The target is a YqgF/RNase H-like domain-containing protein from Ignisphaera aggregans.

Target sequence: MDILNSYRALIKGIDENIKKINGIVLVDENGLKYINEMHIEIDGMILNIDVVGVEKSAIMSLIFSRTLSSEIKNIIIGIDYGEKIGLAVLVNSDIVFINSYRDRAIVLKIIKMFINSIDSARKIVRIGLPTKSHKGYNDFVNKLTNLLGDNVVIEFISENGSSRRKIGINGKKIDEDSLAAINIALQRVYNDEI

Starting antibody Fv, with the heavy chain (HC) and light chain (LC) each numbered sequentially: VH: EVQLVESGGGLVKPGGSLRLSCAASGFTFSDNPMNWVRQAPGKGLEWVGRIRSKADGFPTDYAAPVKGRFTISRDDSKNTLYLQMNSLKSEDTAVYYCTTPNLGSRYAEGFGYWGQGTLVTVSS VL: QSVLTQPPSVSGAPGQRVTISCTGSSSNNGLIGFVYWYQQLPGTAPKLIIYGDNKRPSGVPDRFSASKSGPSASLAITGLQAEDEADYYCQSLGGISDGLFVFGTGTKVTVL

Computed backbone of the complex, before any changes:
């Protein structure tokens, strides 16, 4: 629920005359039957909550709304550790989630939610080296490692994030810690301008 | 069977240049970061630098004593790692090792496989 | 600049236990991330014997063990044998100013 509040998902209802829906459709079993019986064309993703579950459905809906792709090739999570922890989630090189938190448990919970909601993808978590103090850093890294399965690669990034590019998302300004997390994630994918 | 074979070491005068090569086999070279580590005679191990994979855009990292003088590159078509050493100093005299990460492990920041090393001597 | 401090040497008789400490200096951050240990036999390249603080690669005897507690790590060799006579190095991540990887100063283990 907190993830959706951070990014406000667009949910469209059913119009009686709808013949085609572009985007994300969340259904229960009755909704799926209705779509089939009314021959409604879906150009996008259908998520059956009764099969997938609420949490996974919410995460997958967020991912699809940002990537416009039903196929997930990779997920890359960038972490800027500090007093306030920056967190960025990239799917297929598209930014699907960014925020920053003072509470380390919230960050770990969000990472777990994203990683566990994606079944078949290359999974990478990148964490920056501490800049001033590493108090609590090793404890966080140990908890992160124990949280994630063996198929999730954990990588440490040494580059300084203080020389940051200005990046806007939906016209919204990005705080310094969230921007640093994006730059940490991107260090493995983009060296040059797009 | 992972194999790393360094070459190109030799005697060079201070201020000179030398290029080391590391031929790799037995693993997917193009998917992995590669490192150089050196050891001065009778001394301990010292990390020199790293180059990451093409998928990451070939980023490089260098230890402070060599930054600006050494350049790491790779040719994935030849499974070969390179170290270009310029402005060499007597302090650069060492056996230079090519290393892999801890292959197949989530704890990949270790050095899993090492070559036999190649000796670089910087002397006037 | 950054270096992990190890004792220069330790020794033990065959069958005994020896330990090797590895600590970050007070002027640097301590042990960052995971700790790795290497054995270097005379005239040979180093060999990874411990990864991820306390895990052994396949083929490394279980008489090698390691632990990490706070800013310090320790390698233990039990049942000391003549072939264990070597140099041992710890390794961790460095801070931003220290380079990406840092090794310990090295410890010579002497048997006898």
């Amino acid at each position: 629920m907190d993830i959706l509040n951070s990014y406000r998902a667009l949910i469209k209802g059913i119009d009686e005359n709808i013949k085609k829906i572009n985007g994300i459709v969340l259904v229960d079993e009755n909704g799926l039957k209705y779509i089939n019986e009314m021959h409604i064309e879906i150009d996008g993703m259908i998520l059956n909550i009764d099969v997938v579950g609420v949490e996974k459905s919410a995460i997958m809906s967020l991912i699809f709304s940002r990537t416009l792709s039903s196929e997930i090739k990779n997920i890359i999570i960038g972490i800027d550790y500090g007093e306030k922890i920056g967190l960025a989630v990239l799917v297929n090189s598209d930014i699907v989630f960014i925020n920053s938190y003072r509470d380390r448990a919230i960050v770990l919970k969000i990472i777990k939610m994203f990683i566990n909601s994606i079944d078949s993808a290359r999974k990478i978590v990148r964490i920056g080296l501490p800049t001033k103090s590493h108090k609590g850093y090793n404890d966080f890294v140990n908890k992160l490692t124990n949280l994630l399965g063996d198929n999730v690669v954990i990588e440490f990034i040494s580059e300084n994030g203080s020389s940051r590019r200005k990046i806007g998302i939906n016209g919204k300004k990005i705080d310094e810690d969230s921007l640093a997390a994006i730059n940490i994630a991107l260090q493995r994918v983009y060296n040059d301008e797009i | 069977e992972v194999q790393l074979v360094e070459s190109g070491g030799g005697l060079v005068k201070p201020g000179g240049s030398l290029r080391l090569s590391c031929a790799a086999s037995g693993f997917t070279f193009s998917d992995n970061p590669m490192n150089w580590v050196r050891q001065a005679p009778g001394k301990g191990l010292e990390w020199v630098g790293r180059i990451r994979s093409k998928a990451d855009g070939f980023p490089t990292d260098y230890a402070a004593p060599v930054k600006g003088r050494f350049t790491i590159s790779r040719d994935d078509s030849k499974n070969t790692l390179y170290l270009q050493m310029n402005s060499l100093k007597s302090e650069d005299t060492a056996v230079y090792y090519c290393t892999t990460p801890n292959l197949g492990s989530r704890y990949a920041e270790g050095f899993g496989y090492w070559g036999q090393g190649t000796l670089v001597t910087v002397s006037s | 600049q950054s270096v992990l401090t190890q004792p220069p040497s330790v020794s033990g008789a065959p069958g005994q236990r020896v330990t090797i400490s590895c600590t970050g200096s007070s002027s640097n951050n301590g042990l960052i991330g995971f700790v790795y240990w290497y054995q270097q036999l005379p005239g040979t390249a180093p060999k990874l014997i411990i990864y991820g603080d306390n895990k052994r690669p396949s083929g490394v005897p279980d008489r090698f063990s390691a632990s990490k507690s706070g800013p310090s790590a320790s390698l233990a060799i039990t049942g000391l044998q003549a072939e264990d006579e070597a140099d041992y190095y710890c390794q961790s991540l460095g801070g931003i100013s220290d380079g990406l990887f840092v090794f310990g100063t090295g410890t010579k283990v002497t048997v006898l």

All structures and binding effects described here are computed predictions, and none is an experimental measurement.

Round 1. How does the starting design, which is the current lead, respond to HC p.Arg50Lys + p.Glu109Leu?

Result: A large predicted loss, with no reliable pose. HC Arg50 in CDR-H2 has no steady target contact, but HC Glu109 in CDR-H3 packs on the target's strand residue Phe156 and hydrogen-bonds to its backbone. A leucine side chain cannot make that bond, a plausible cause, although the mutations are not tested separately.

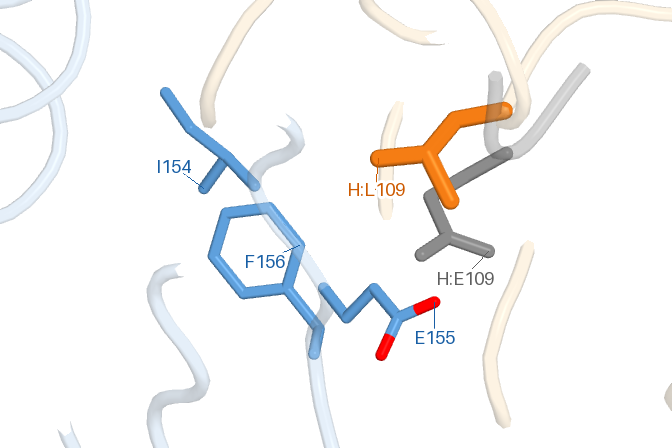
HC p.Glu109Leu is shown by target Ile154, Glu155 and Phe156, with the old side chain gray, the new one orange and target residues blue. The close-ups each come from a single predicted structure, whose polar contacts are dashed; some don't hold up in repeat predictions, and the text doesn't count them.

Round 2. What follows from HC p.Gly57Asn with LC p.Gly33Ser + p.Leu100Val?

Result: The variant is predicted to bind much more weakly and cannot be placed confidently. In the lead, HC Gly57 makes no lasting contact, LC Gly33 grazes target Asn138 and Phe156, and LC Leu100 grazes target Leu129 and Ser158. Such light contacts explain little, though either glycine may allow a loop shape that other residues resist.

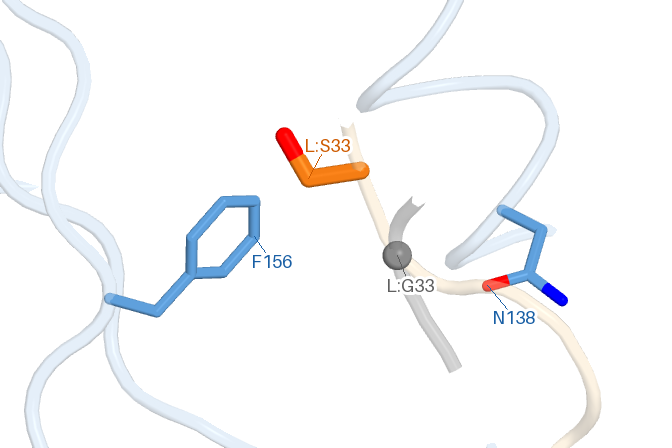
LC p.Gly33Ser is drawn with target Asn138 and Phe156.

Round 3. What is the effect of LC p.Asn29Trp + p.Gly95Tyr?

Result: Predicted binding is about unchanged, and the lead stays. In CDR-L1, LC Asn29 rests against target His134, whereas tryptophan lies along Thr131, Lys132 and Ser133 of the same loop. In CDR-L3, tyrosine reaches target Pro130, where glycine had no steady partner. Covering this largely polar loop with aromatic rings seems to earn little.

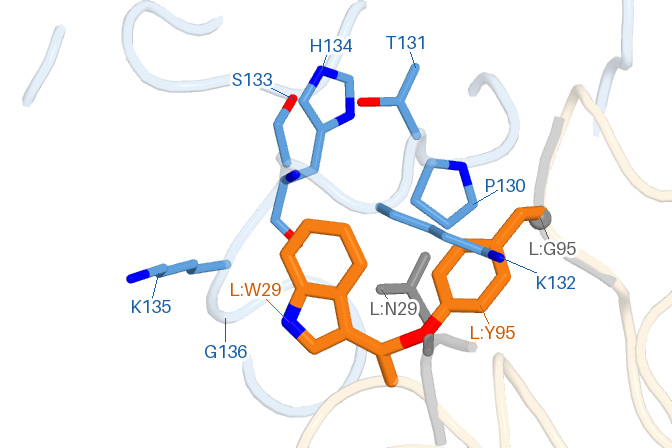
LC p.Asn29Trp + p.Gly95Tyr appear beside the target stretch from Pro130 to Gly136.

Round 4. How does HC p.Arg50Lys + p.Asp56Leu fare alongside LC p.Asn29Ile?

Result: The predicted loss is large, and no trustworthy pose emerges. HC Asp56 in CDR-H2 lies against target Arg188, so leucine removes a negative charge beside a positive one. Isoleucine makes the LC neighbour of target His134 nonpolar. HC p.Arg50Lys also features in round 1, making it a suspect too.

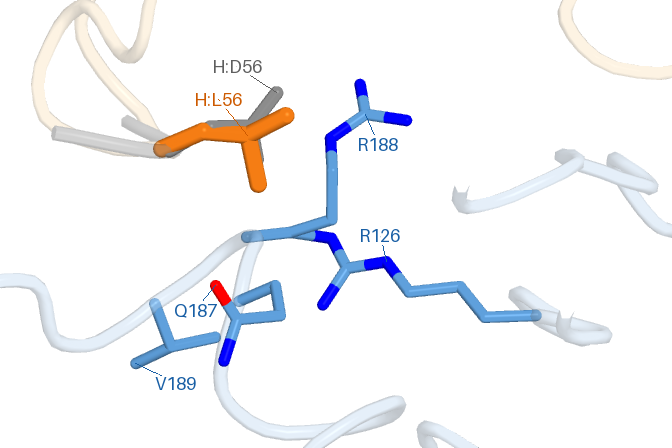
HC p.Asp56Leu is shown with target Arg126, Gln187, Arg188 and Val189.

Round 5. What happens with LC p.Phe34His + p.Leu93Val?

Result: Much weaker binding is predicted, without a dependable pose. LC Phe34 in CDR-L1 packs on target Thr145 and Phe156, and LC Leu93 in CDR-L3 on target Leu129 and Phe156. Histidine is more polar than phenylalanine and valine is shorter than leucine, so together they may cover this hydrophobic patch poorly.

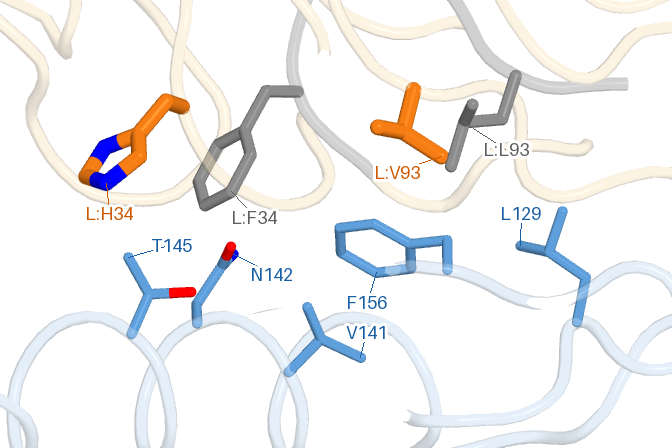
LC p.Phe34His + p.Leu93Val are drawn near target Leu129, Thr145 and Phe156.

Round 6. What does HC p.Ala108Arg do in combination with LC p.Leu31Phe?

Result: A predicted gain makes this the current lead. HC Ala108 in CDR-H3 has no steady contact, while arginine forms salt bridges with target Glu155 and Asp192 and packs on Tyr190. The pose shifts, bringing HC Pro33 onto target Val189 and Tyr190, and HC Pro101 onto Tyr190. At LC position 31, the backbone hydrogen bond to target Asn138 fades to a light touch. The long, positive arginine is therefore the likelier contributor, though it is not isolated.

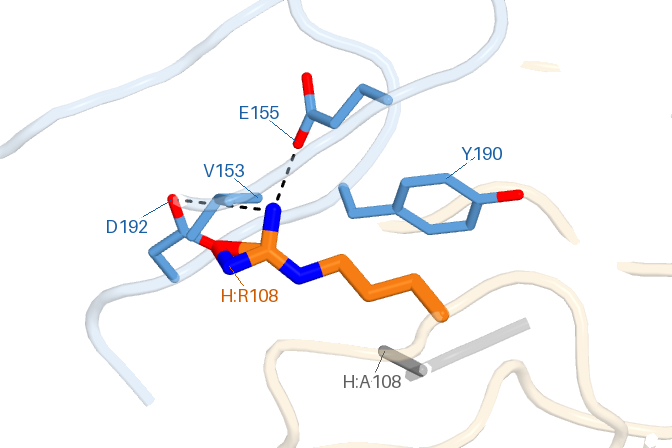
HC p.Ala108Arg is shown among target Val153, Glu155, Tyr190 and Asp192.

Round 7. Where does HC p.Tyr107Arg with LC p.Asn28Thr + p.Phe101Leu leave binding?

Result: It suffers a large predicted loss, and the pose becomes uncertain. HC Tyr107 and LC Phe101 only brush target Asp150 and Tyr190, respectively, and LC Asn28 bonds to target Asn138 through its backbone. These contacts offer no clear cause. Three consecutive arginines in CDR-H3 might repel one another.

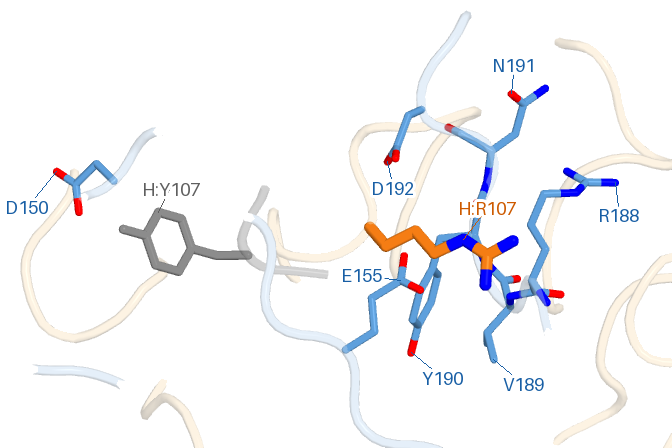
HC p.Tyr107Arg is drawn with target Asp150, Glu155 and the stretch from Arg188 to Asp192.

Round 8. What comes of HC p.Arg52Gln + p.Arg106Asn + p.Glu109Met?

Result: This variant is predicted to bind far more weakly, with no convincing placement. All three original residues engage the target: HC Arg52 hydrogen-bonds to Gln187, HC Arg106 packs on Asp150 and Val153, and HC Glu109 bonds to the Phe156 backbone. Every replacement is neutral, and methionine is a poor hydrogen-bond acceptor, so several anchors may weaken at once.

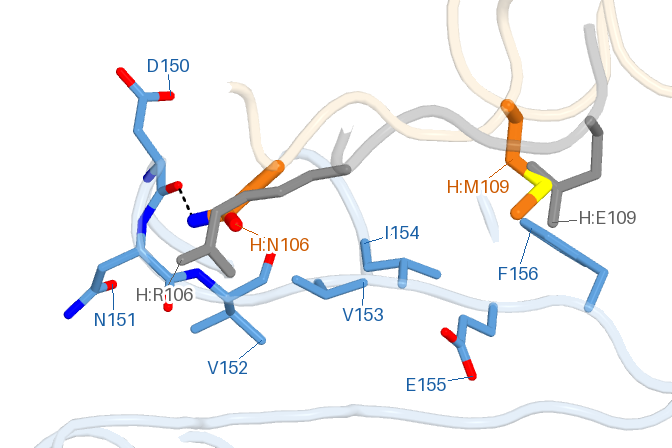
HC p.Arg106Asn + p.Glu109Met appear along target Asp150 to Phe156.

Round 9. How does the current lead take HC p.Asp56Gln + p.Glu109Val?

Result: The prediction is a large loss, with no settled pose. HC Asp56 now only skims target Arg188, and glutamine removes its charge. Valine, like leucine and methionine, cannot reproduce the bond from HC Glu109 to the target's Phe156 backbone. The pattern suggests that this position needs an acceptor, although other mutations accompany each replacement.

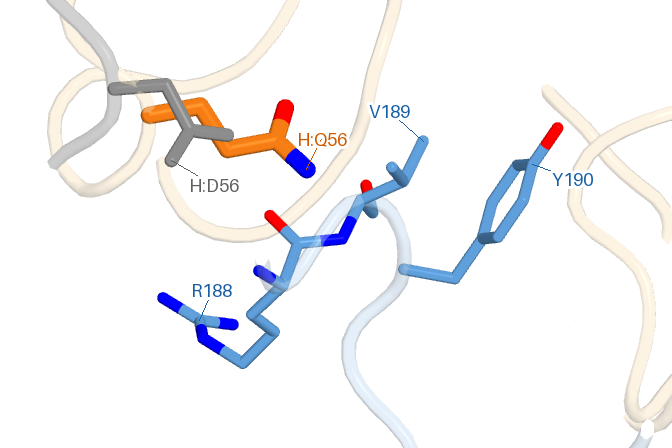
HC p.Asp56Gln is shown near target Arg188, Val189 and Tyr190.

Round 10. What do LC p.Leu93Val + p.Gly94Asp bring?

Result: They bring a predicted loss and are not kept. LC Val93 retains target Leu129 but loses Phe156 in this variant, and LC Asp94, like the glycine, finds no steady partner. LC Ile96 picks up target Lys132, while HC Arg108 loses its salt bridge to target Asp192. Thinner packing or a CDR-L3 stiffened by losing glycine could be responsible.

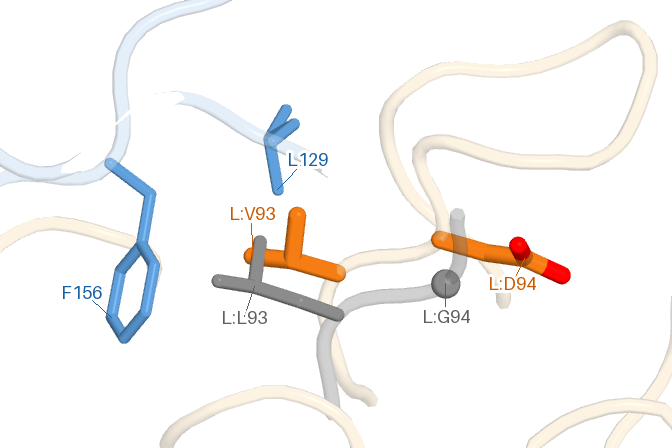
LC p.Leu93Val + p.Gly94Asp are drawn with target Leu129 and Phe156.

Round 11. What is the outcome of HC p.Pro33Ile + p.Pro101Ser with LC p.Asn28Leu?

Result: Weaker binding is predicted. Both prolines pack on target Tyr190, and HC Pro33 also on Val189, whereas isoleucine merely grazes target Glu155 and serine has no steady contact. LC Leu28 keeps the backbone bond to target Asn138. In the shifted pose, HC Arg108 leaves target Tyr190 and Asp192. New salt bridges, from HC Arg52 to target Glu155 and HC Asp56 to target Arg126, apparently fail to compensate, and HC Arg52 also nears the like-charged Arg126.

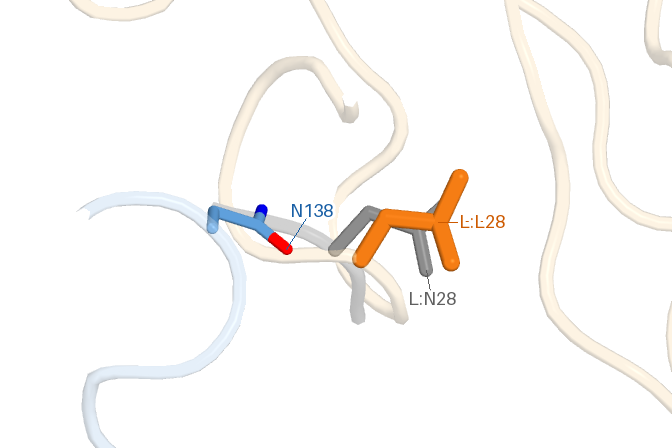
LC p.Asn28Leu is shown beside target Asn138.

Round 12. How does HC p.Arg52Lys perform with LC p.Phe31Leu + p.Leu100Phe?

Result: The variant is predicted to bind more tightly and becomes the current lead. HC Lys52 keeps the positive charge but trades a hydrogen bond to target Gln187 for slight contact. Restoring LC Leu31 recovers the backbone bond to target Asn138, and LC Phe100 packs on target Leu129, which leucine only brushed. LC Asn29 and Gly33 add hydrogen bonds to target His134 and Asn138, respectively, and HC Arg108 meets target Val153. A closer light-chain fit probably explains the gain.

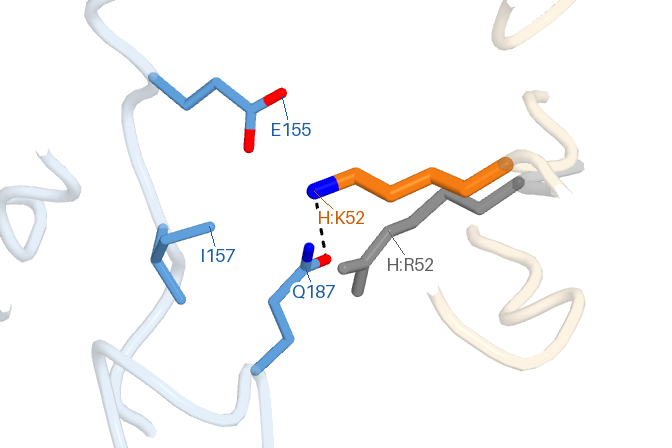
HC p.Arg52Lys is drawn with target Glu155, Ile157 and Gln187.

Round 13. What happens when HC p.Asp56Thr + p.Tyr107Pro join LC p.Leu93Val?

Result: A large predicted loss follows, and the pose is unresolved. HC Tyr107 now packs on the target's helix at Thr145. Proline removes that aromatic ring and constrains the backbone, possibly distorting CDR-H3. HC position 56 also loses its charge near target Gln187, and the LC side chain on target Leu129 and Phe156 shortens, so the cause remains open.

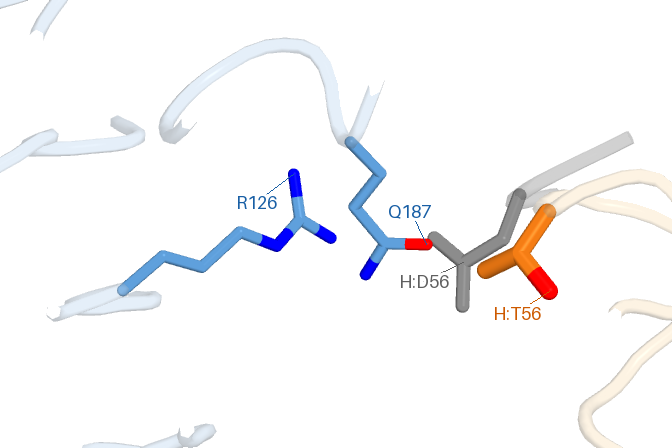
HC p.Asp56Thr appears beside target Arg126 and Gln187.

Round 14. What effect do LC p.Ile96Ser + p.Gly99Ala have?

Result: The pair gives a predicted gain and is carried forward in the current lead. LC Ile96 lightly touches target Ser158 and Asn160, while serine lightly touches target Leu129. LC position 99 has no steady contact either way, and LC Asn29 loses its bond to the target's His134 backbone. The contacts do not explain the gain. Perhaps serine suits a mostly exposed site, or alanine steadies CDR-L3.

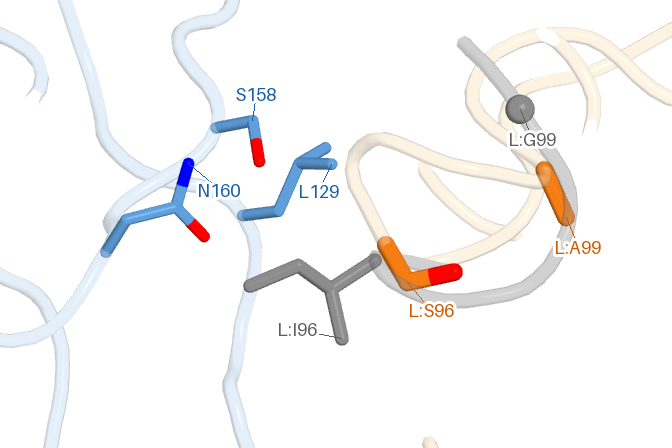
LC p.Ile96Ser + p.Gly99Ala are shown with target Leu129, Ser158 and Asn160.

Round 15. How does HC p.Asp56Trp fare with LC p.Asn29Tyr + p.Phe100Trp?

Result: Binding is predicted to be much weaker, with no credible pose. By now HC Asp56 forms a salt bridge with target Arg126 and hydrogen-bonds to Gln187, roles that suit a bulky, neutral tryptophan poorly. LC Phe100 fits against target Leu129, Phe156 and Ser158, where a larger ring may not. LC Asn29 only grazes target Ser133, making it a less obvious cause.

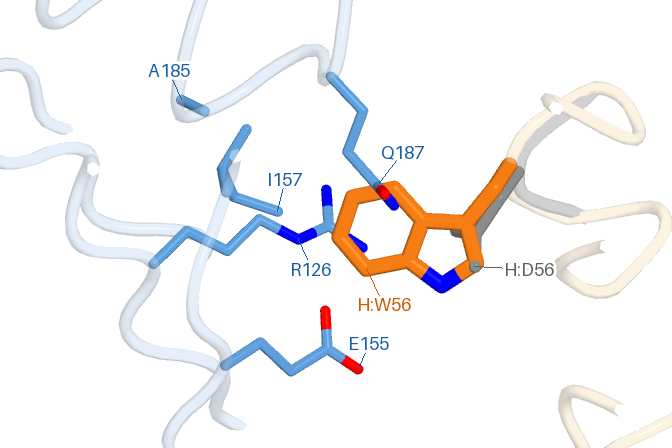
HC p.Asp56Trp is drawn among target Arg126, Glu155, Ile157, Ala185 and Gln187.

Round 16. What follows from LC p.Leu93Gly + p.Ser97Gly + p.Phe100Trp?

Result: A predicted loss leaves the current lead in place. LC Gly93 gives up leucine's packing on target Leu129 and Phe156, and LC Trp100 also leaves them, lying on target Ile157 and Ser158. LC position 97 remains peripheral. HC Lys52 and Asp56 gain salt bridges to target Glu155 and Arg122, respectively, but uncovering the hydrophobic patch seems to cost more.

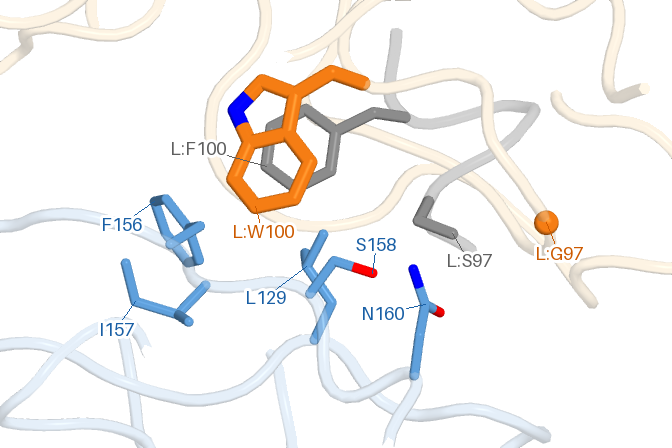
LC p.Ser97Gly + p.Phe100Trp are shown with target Leu129, Phe156, Ile157, Ser158 and Asn160.

Round 17. What do LC p.Ile32Tyr + p.Leu93Val + p.Phe101Leu do?

Result: Tighter binding is predicted, and this becomes the current lead. LC Ile32 packs on target Pro130. Tyrosine keeps that contact, adds Tyr137 and hydrogen-bonds to the His134 backbone, plausibly using both ring and hydroxyl. LC Val93 holds target Leu129 and Phe156 this time, so its earlier setbacks may reflect the accompanying mutations. LC position 101 remains without steady contact. As the pose shifts, HC Lys52 pairs with target Glu155 and HC Asp56 with target Arg122, while HC Glu109 stops packing on target Phe156 but keeps its hydrogen bond.

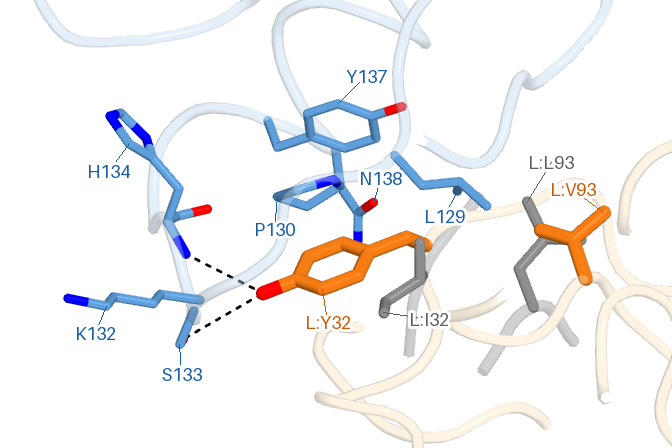
LC p.Ile32Tyr + p.Leu93Val are drawn near target Leu129, Pro130, His134 and Tyr137.

The round 17 design is the best overall, with a confidently modelled interface and a large predicted gain over the start. It carries HC p.Arg52Lys + p.Ala108Arg and LC p.Ile32Tyr + p.Leu93Val + p.Ile96Ser + p.Gly99Ala + p.Leu100Phe + p.Phe101Leu.

Final sequence: VH: EVQLVESGGGLVKPGGSLRLSCAASGFTFSDNPMNWVRQAPGKGLEWVGRIKSKADGFPTDYAAPVKGRFTISRDDSKNTLYLQMNSLKSEDTAVYYCTTPNLGSRYREGFGYWGQGTLVTVSS VL: QSVLTQPPSVSGAPGQRVTISCTGSSSNNGLYGFVYWYQQLPGTAPKLIIYGDNKRPSGVPDRFSASKSGPSASLAITGLQAEDEADYYCQSVGGSSDAFLVFGTGTKVTVL

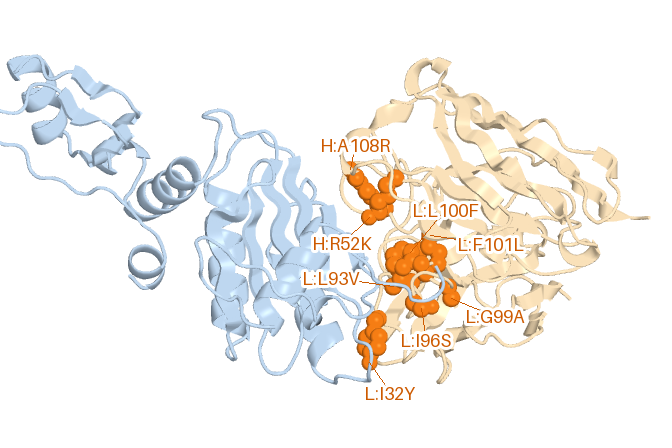
The whole final complex is shown with the target pale blue, the binder pale orange and side chains that differ from the start as orange spheres.

What does this target want from a binder? The predictions favor hydrophobic cover for its Leu129 and Phe156, supplied by LC Phe100 and leucine or valine at LC position 93, with LC Phe34 spanning target Thr145, Ile154 and Phe156. Nearby, they favor LC Tyr32, which combines packing with a hydrogen bond, and LC Leu31, whose backbone bonds to target Asn138.

On the heavy chain they favor polar and charged side chains. HC Glu109 accepts a hydrogen bond from the target's Phe156 backbone. HC Arg106 pairs with target Asp150 and bonds to the backbone at Thr145, Leu148, Gly149 and Val152, while the long HC Arg108 packs on target Val153. Acidic HC Asp56 meets target Arg122 and Arg126, and basic HC Lys52 meets target Glu155, although each also sits near a like charge.

The predictions argue against neutral residues at HC position 56, nonpolar ones at HC position 109, and replacing HC Pro33, Pro101 or Tyr107. They also disfavor HC Lys50 and LC His34, Gly93 and Trp100. Because every round changes several residues, each of these preferences is an inference from combinations.